Q: What chemical problem does this site on arsenate reductase, from Pseudomonadota, pose?

A: Acidic and basic side chains lie close to nonpolar ones, so a binder must accommodate both charges while covering greasy surface. Nothing here has been made or measured; all structures and binding effects are predictions.

Q: The target sequence is: MSYTILHNPNCSTSRKGLDLLKEAGVEPEVRKYMNATERLSVEELKDIAKMMGGVSPRAFMRAKDAPAAGIDADSSDEAIFEAMAENPKLIQRPIGIKGKKAVLGRPPEDLLKLV

The starting nanobody is: QVQLQESGGGLVQAGGSLRLSCAASGSTDDILAEGWYRQAPGKEREFVAGIYWDDDTYYADSVKGRFTISRDNAKNTVYLQMNSLKPEDTAVYYCAVRDLSDYFFGSSLRLIEAYWGQGTQVTVSS

Structure prediction before any mutation:
């Protein structure tokens, strides 16, 4: 099973995460989830949360972007997943995926936990 | 790829029960989840029940307490036990398997691939 990185090339942490994987000898598949043709569906986002250990989507949400996406402290997980699918900027990055496991690369060295 | 064969649909009176079966065969490299969806006439397909690779189960609110999903790993078969059926449960029920895809972007639209059965009709009469 190959390593997949959910990547935003405009994010320095995402670029560092990709570099760390390459330095470790991993050539990941890169999903540029901000691109219209590579956006994540609600179902994919729910599966990512499950692969992270059954976390709330808040565990990989960018809090800074939540107000613009209509998300507040009372918003349900379903509302957050829907907001992420419509507004991919809300998704925190990078995210590493290998097999049935996912990890948030914050710090980016955490991506190496799946290697 | 995986082939799915559904069975167990039919006509039943309200309050009755049915058990749907979904037998999986073929190449199933890394199944993430298996589950059931349904589509009533004129409506969009909706999620019913699912079971993850680690046997964690989850349900749509409309079926909680009435439906139970289970799996027999020895038979590669997933079951949906449907109790206390209501006319609004009438639909074509589809079995689905979701597995991880390592498709390169540009030739894949998603991280996770879904494979579908042909569906089985469930009709609940009042």
């Amino acid at each position: 099973m190959s390593y997949t990185i959910l990547h935003n090339p405009n994010c320095s942490t995402s670029r560092k995460g990709l570099d760390l994987l390459k330095e470790a000898g991993v050539e990941p598949e890169v999903r540029k989830y901000m691109n219209a043709t590579e956006r994540l569906s609600v179902e994919e986002l729910k599966d990512i949360a499950k692969m992270m250990g059954g976390v709330s989507p808040r565990a990989f949400m960018r809090a800074k972007d939540a107000p613009a996406a209509g998300i507040d402290a009372d918003s349900s997980d379903e509302a957050i997943f829907e907001a992420m699918a419509e507004n991919p900027k809300l998704i925190q990055r990078p995210i590493g995926i290998k097999g049935k496991k996912a990890v948030l690369g914050r710090p980016p060295e955490d991506l190496l936990k799946l290697v | 790829q995986v082939q799915l064969q559904e069975s167990g649909g039919g006509l039943v009176q309200a309050g009755g029960s049915l058990r749907l079966s979904c037998a999986a065969s073929g190449s199933t490299d890394d199944i993430l989840a298996e589950g059931w969806y349904r589509q009533a006439p004129g409506k969009e397909r909706e999620f019913v029940a699912g079971i993850y690779w680690d046997d964690d189960t989850y349900y749509a609110d409309s079926v909680k307490g009435r439906f139970t999903i289970s799996r027999d790993n020895a038979k590669n078969t997933v079951y949906l036990q449907m109790n206390s059926l209501k006319p609004e449960d009438t639909a074509v029920y589809y079995c689905a398997v979701r597995d991880l895809s390592d498709y390169f972007f540009g030739s894949s639209l998603r991280l996770i691939e879904a494979y579908w059965g042909q569906g089985t009709q469930v009709t609940v009469s009042s």

Numbering is sequential along each chain, and each candidate is compared with the parent sequence, the best design so far. The binder's Trp53, in CDR2, rests against target Lys50 and Lys100. Is Trp53Glu predicted to bind more strongly?

A: No, it appears to bind far more weakly, with no reliable pose. Glutamate could pair with lysine, but probably cannot replace the broad ring lying along those side chains.

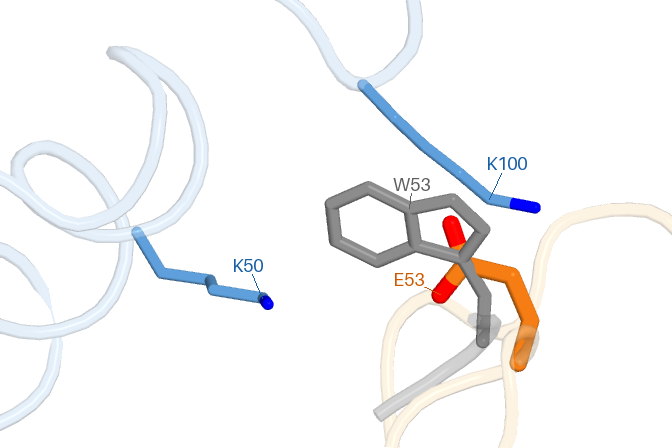
Trp53Glu near target Lys50 and Lys100, with the old side chain gray, the new one orange and target residues blue. Here and below, any dashes link polar atoms that lie close in one sampled model; a bond that most other predictions lack is treated as absent in the text.

Q: The binder's Tyr52, also in CDR2, hydrogen-bonds to target Asp47 and leans on Lys50. Is predicted binding diminished by Tyr52Arg?

A: Yes, greatly, and the placement becomes uncertain. Arginine might suit Asp47, but it gives up the ring and brings positive charge toward Lys50.

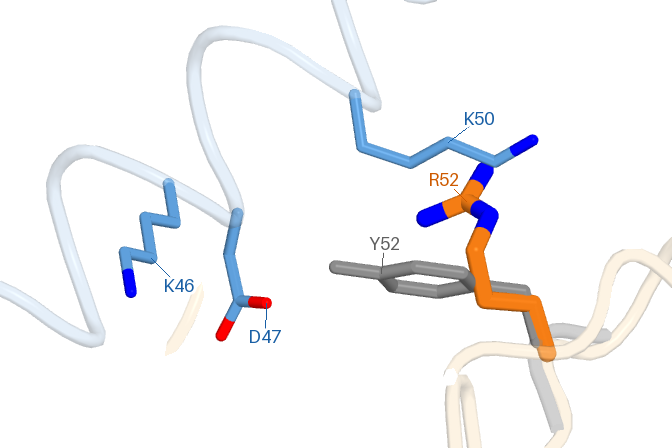
Tyr52Arg with target Lys46, Asp47 and Lys50.

Q: In CDR3, the binder's Arg98 forms salt bridges with target Glu43 and Asp47. Is Arg98Ser expected to outperform the parent sequence?

A: No, it underperforms badly, without a convincing pose. Serine presumably lacks the reach and charge to engage both acids.

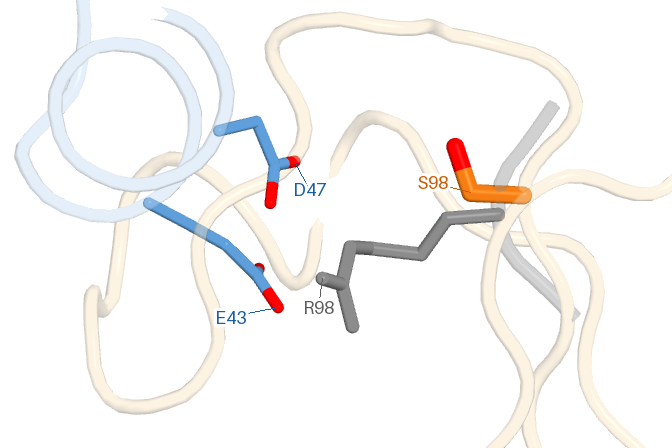
Arg98Ser with target Glu43 and Asp47.

Q: Is Tyr52Glu, replacing the binder ring that meets target Asp47 and Lys50, predicted to bind more strongly?

A: No, far more weakly, and no dependable pose emerges. With both charges faring poorly, the position seems to need a neutral ring that can hydrogen-bond.

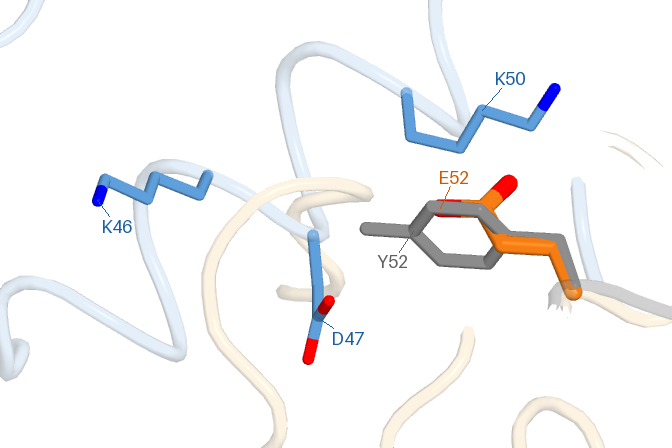
Tyr52Glu with target Lys46, Asp47 and Lys50.

Q: The binder's Asp54, in CDR2, makes a salt bridge with target Lys50. Does Asp54Ile diminish modelled binding?

A: Yes, sharply, leaving the pose unresolved. Isoleucine cannot make that ion pair, which is the likely cost.

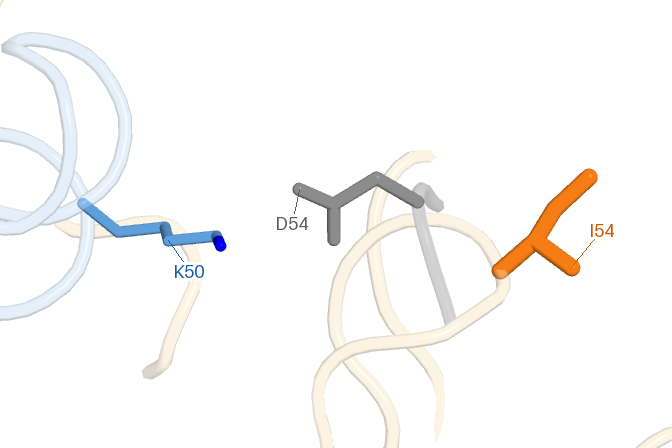
Asp54Ile with target Lys50.

Q: In CDR1, the binder's Asp30 only grazes target Met1 and Lys100. Does Asp30Asn outperform the parent sequence in the predictions?

A: Yes, and it is carried forward. Asn30 merely brushes Met1, so the contacts do not explain the gain.

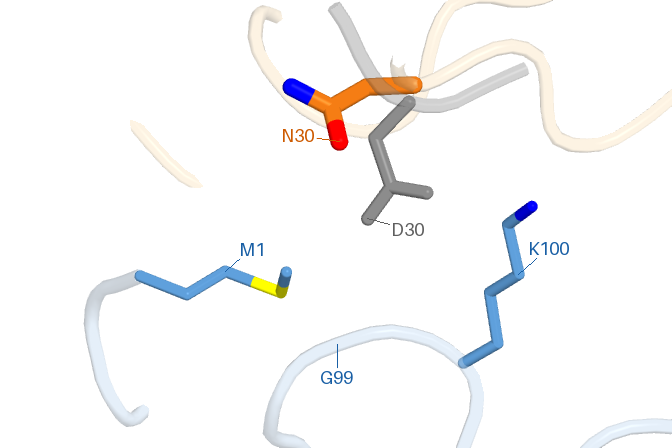
Asp30Asn with target Met1, Gly99 and Lys100.

Q: The binder's Gly106, in CDR3, has no lasting target contact. Is Gly106Asn predicted to bind more strongly?

A: No, it appears comparable, so glycine stays. Asparagine finds no steady partner either, suggesting that this spot lies outside the interface.

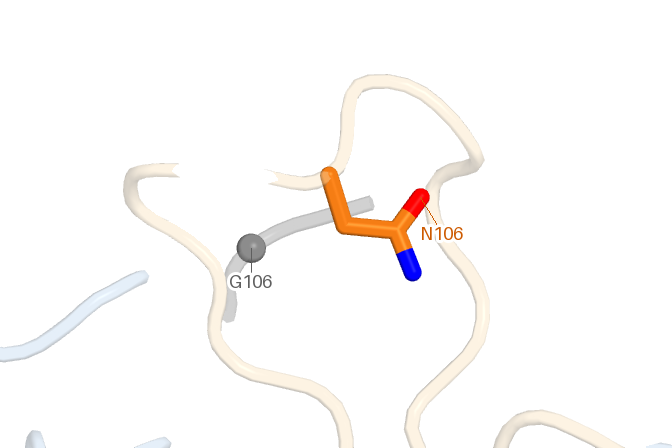
Gly106Asn, with no target residue close enough to draw.

Q: Does Asp54Asn, at the binder's salt bridge to target Lys50, diminish predicted binding?

A: Yes, severely, with no trustworthy pose. Asparagine keeps nearly the same shape, so together with isoleucine it points to the negative charge as what matters.

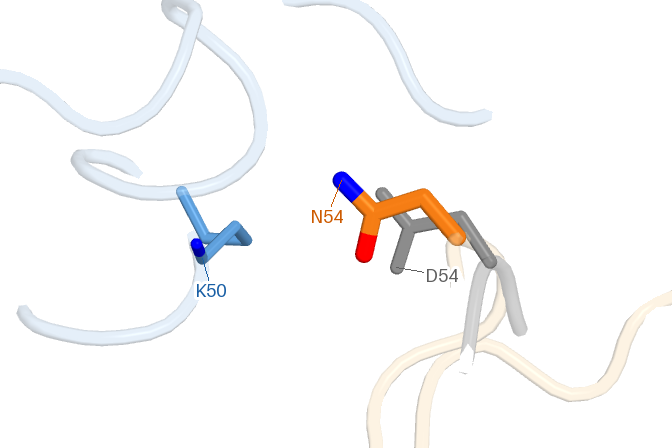
Asp54Asn with target Lys50.

Q: The binder's Leu111, in CDR3, touches target Thr4 and makes a backbone hydrogen bond to Glu44. Is Leu111Pro expected to outperform the parent sequence?

A: No, they perform alike, and leucine stays. The pose shifts, Pro111 holds no steady contact, and binder Ile112 leaves target Asp47. In possible compensation, binder Leu100 meets target Met1, while binder Tyr103 rests on Glu44 and hydrogen-bonds to Asp47.

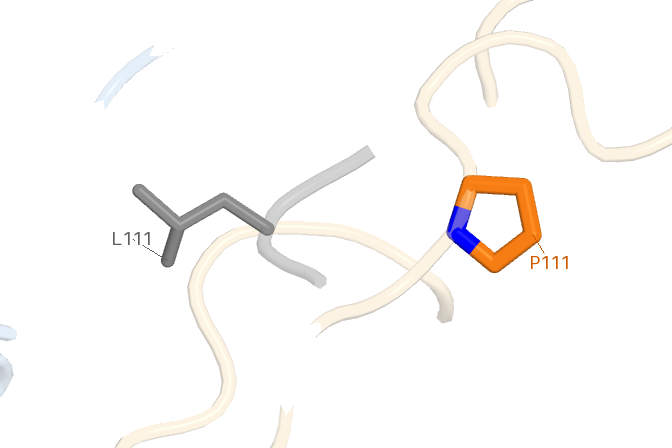
Leu111Pro, with no target residue close enough to draw.

Q: The binder's Phe104, also in CDR3, sits against target Thr4. Is Phe104Gln predicted to bind more strongly?

A: No, it appears to bind more weakly. Glutamine only skims target Glu29, and the lost nonpolar contact with the Thr4 strand may be the reason.

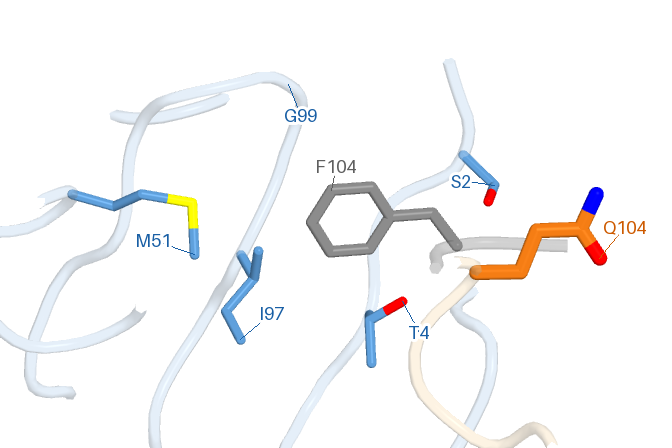
Phe104Gln with target Ser2, Thr4, Met51, Ile97 and Gly99.

Q: In CDR1, the binder's Leu32 nestles against target Asp47 and Met51. Is computed binding diminished by Leu32Gln?

A: Yes, greatly, and the binder has no clear placement. A polar amide is probably a poor substitute for leucine against methionine.

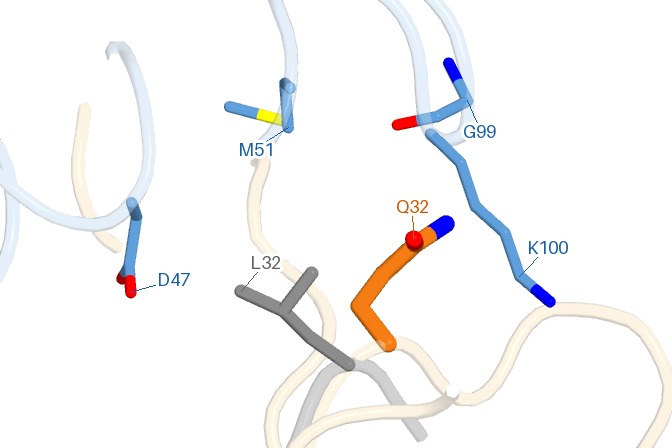
Leu32Gln with target Asp47, Met51, Gly99 and Lys100.

Q: The binder's Asp99, in CDR3, makes no consistent target contact. Does Asp99Leu outperform the parent sequence as modelled?

A: Yes, and it becomes the new parent sequence. Leu99 has no steady contact either, but binder Leu100 now reaches target Met51. The benefit may be indirect, through loop shape or the removal of negative charge near an acidic helix.

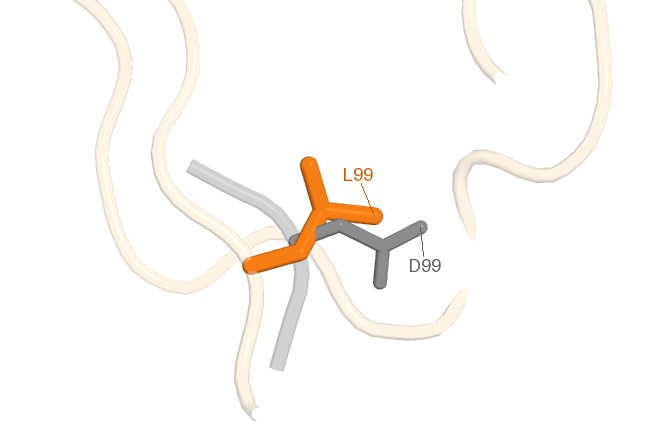
Asp99Leu, with no target residue close enough to draw.

Q: Is Arg98Ala, at the binder's link to target Glu43 and Asp47, predicted to bind more strongly?

A: No, far more weakly, and the pose is indeterminate. Like serine, alanine probably leaves those acids without their long, positive partner.

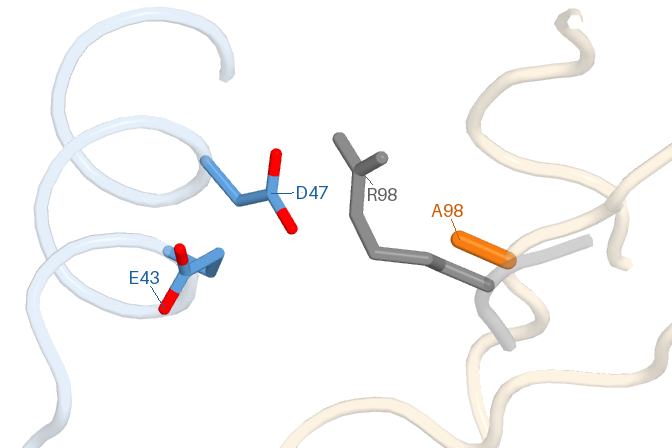
Arg98Ala with target Glu43 and Asp47.

Q: The binder's Arg110, in CDR3, lightly touches target Arg31 and Glu44. Does Arg110Trp diminish predicted binding?

A: Yes, it does. Tryptophan finds no stable contact, binder Leu111 loses target Glu44 and Ile48, and binder Leu100 loses Met51. The bulky ring may unsettle the surrounding loop.

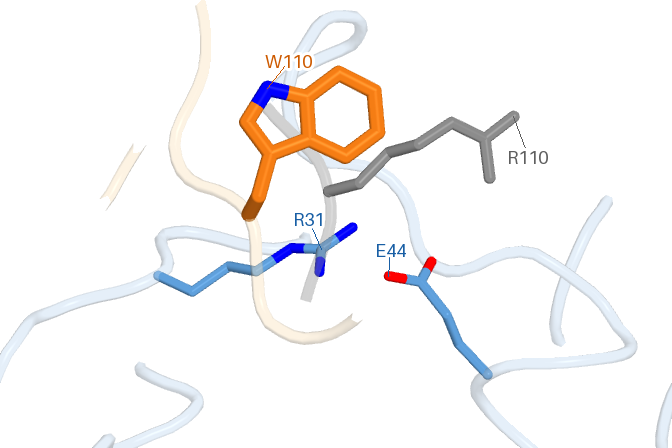
Arg110Trp with target Arg31 and Glu44.

Q: The binder's Tyr103, in CDR3, has no persistent target contact in the parent sequence. Is Tyr103Arg expected to outperform it?

A: Yes, and the replacement is kept. Arg103 lies against target Glu29 and Arg31 and forms salt bridges with Glu29 and Glu38, which apparently outweigh the like charge of Arg31. Binder Arg110 also gains a backbone hydrogen bond to target Arg31, although binder Leu100 leaves Lys100.

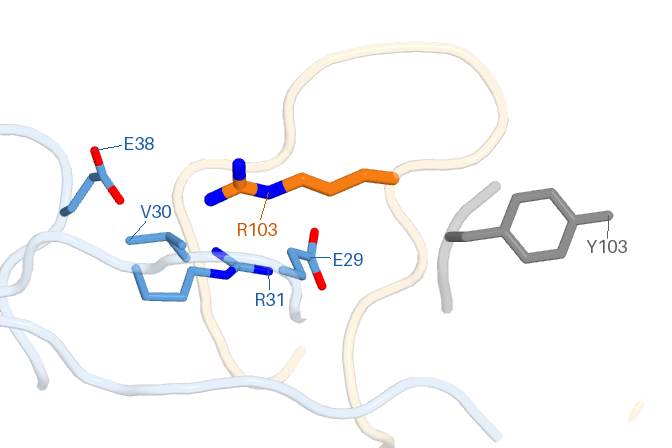
Tyr103Arg with target Glu29, Val30, Arg31 and Glu38.

Q: The binder's Leu111 now sits among target Leu40, Ile48 and Ile97, with its backbone hydrogen bond to Glu44. Is Leu111Tyr predicted to bind more strongly?

A: No, far more weakly. The pose shifts and Tyr111 rests on target Thr4 instead. Binder Leu100 regains target Lys100, but binder Leu32, Trp53 and Leu109 lose Lys100, Met51 and Thr37, respectively. Tyrosine may be too large for this nonpolar patch; the smaller proline is tolerated, though in an earlier parent sequence and with its own shift.

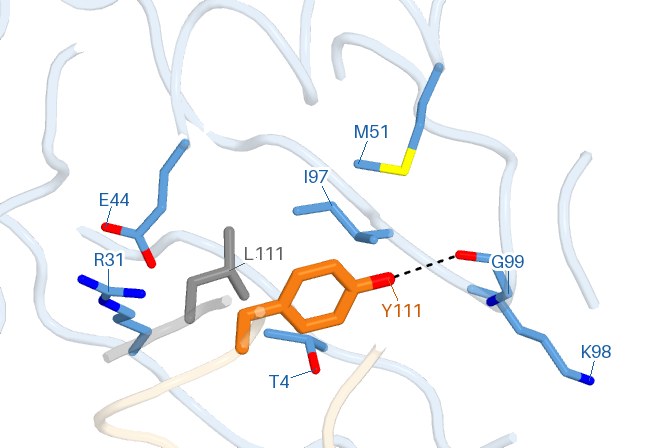
Leu111Tyr with target Thr4, Arg31, Glu44, Met51 and Ile97.

Q: The binder's Ile31, in CDR1, makes a backbone hydrogen bond to target Lys100. Is predicted binding diminished by Ile31Pro?

A: No, it is enhanced, and proline is kept. Pro31 only brushes Lys100, but binder Asn30 now hydrogen-bonds to that lysine, including through the backbone, while binder Ile112 loses target Asp47. Proline may stiffen the loop in a shape that presents Asn30.

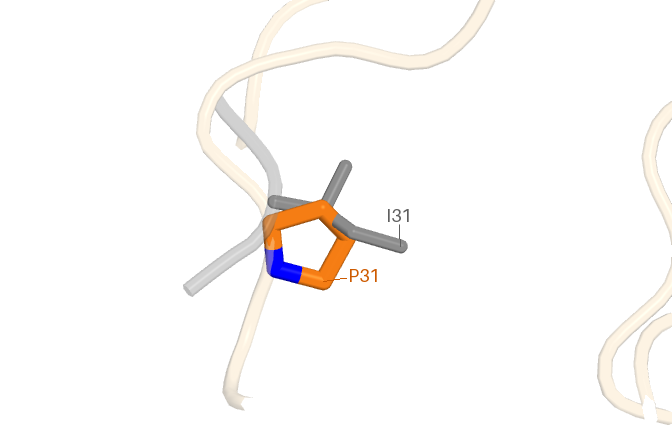
Ile31Pro, with no target residue close enough to draw.

Q: Which design is best overall?

A: Asp30Asn/Ile31Pro/Asp99Leu/Tyr103Arg, which has a confidently modelled interface and is predicted to bind far better than the starting nanobody.

Its sequence is: QVQLQESGGGLVQAGGSLRLSCAASGSTDNPLAEGWYRQAPGKEREFVAGIYWDDDTYYADSVKGRFTISRDNAKNTVYLQMNSLKPEDTAVYYCAVRLLSDRFFGSSLRLIEAYWGQGTQVTVSS

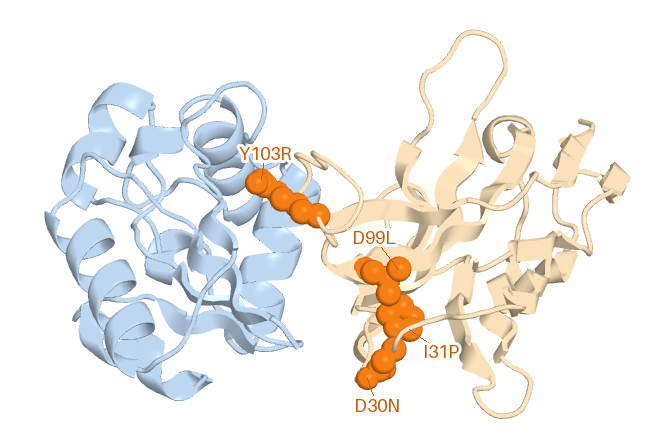
The final complex, with the target pale blue, the binder pale orange and the side chains that differ from the start as orange spheres.

Q: What does this target want from a binder?

A: The predictions favor matched charges and close packing along the target helix running from Glu43 to Met51. Its Glu43 and Asp47 call for a long cation, binder Arg98. Its Lys50 calls for an acid at binder position 54, accompanied by Asp56, and for the rings of Tyr52 and Trp53. Binder Leu32 supplies nonpolar cover for target Met51.

Farther along the interface, binder Arg103 pairs with target Glu38, Arg110 pairs with Glu44, and Leu111 fills the patch formed by Leu40, Ile48 and Ile97. Binder Asn30 hydrogen-bonds to target Lys100, while Pro31 and Leu99 seem to help indirectly, and phenylalanine is preferred over glutamine at binder position 104.

On the binder, the predictions argue against neutralizing Asp54, shortening Arg98, trading the CDR2 rings for charges, making Leu32 polar, or putting bulky aromatics at positions 110 and 111.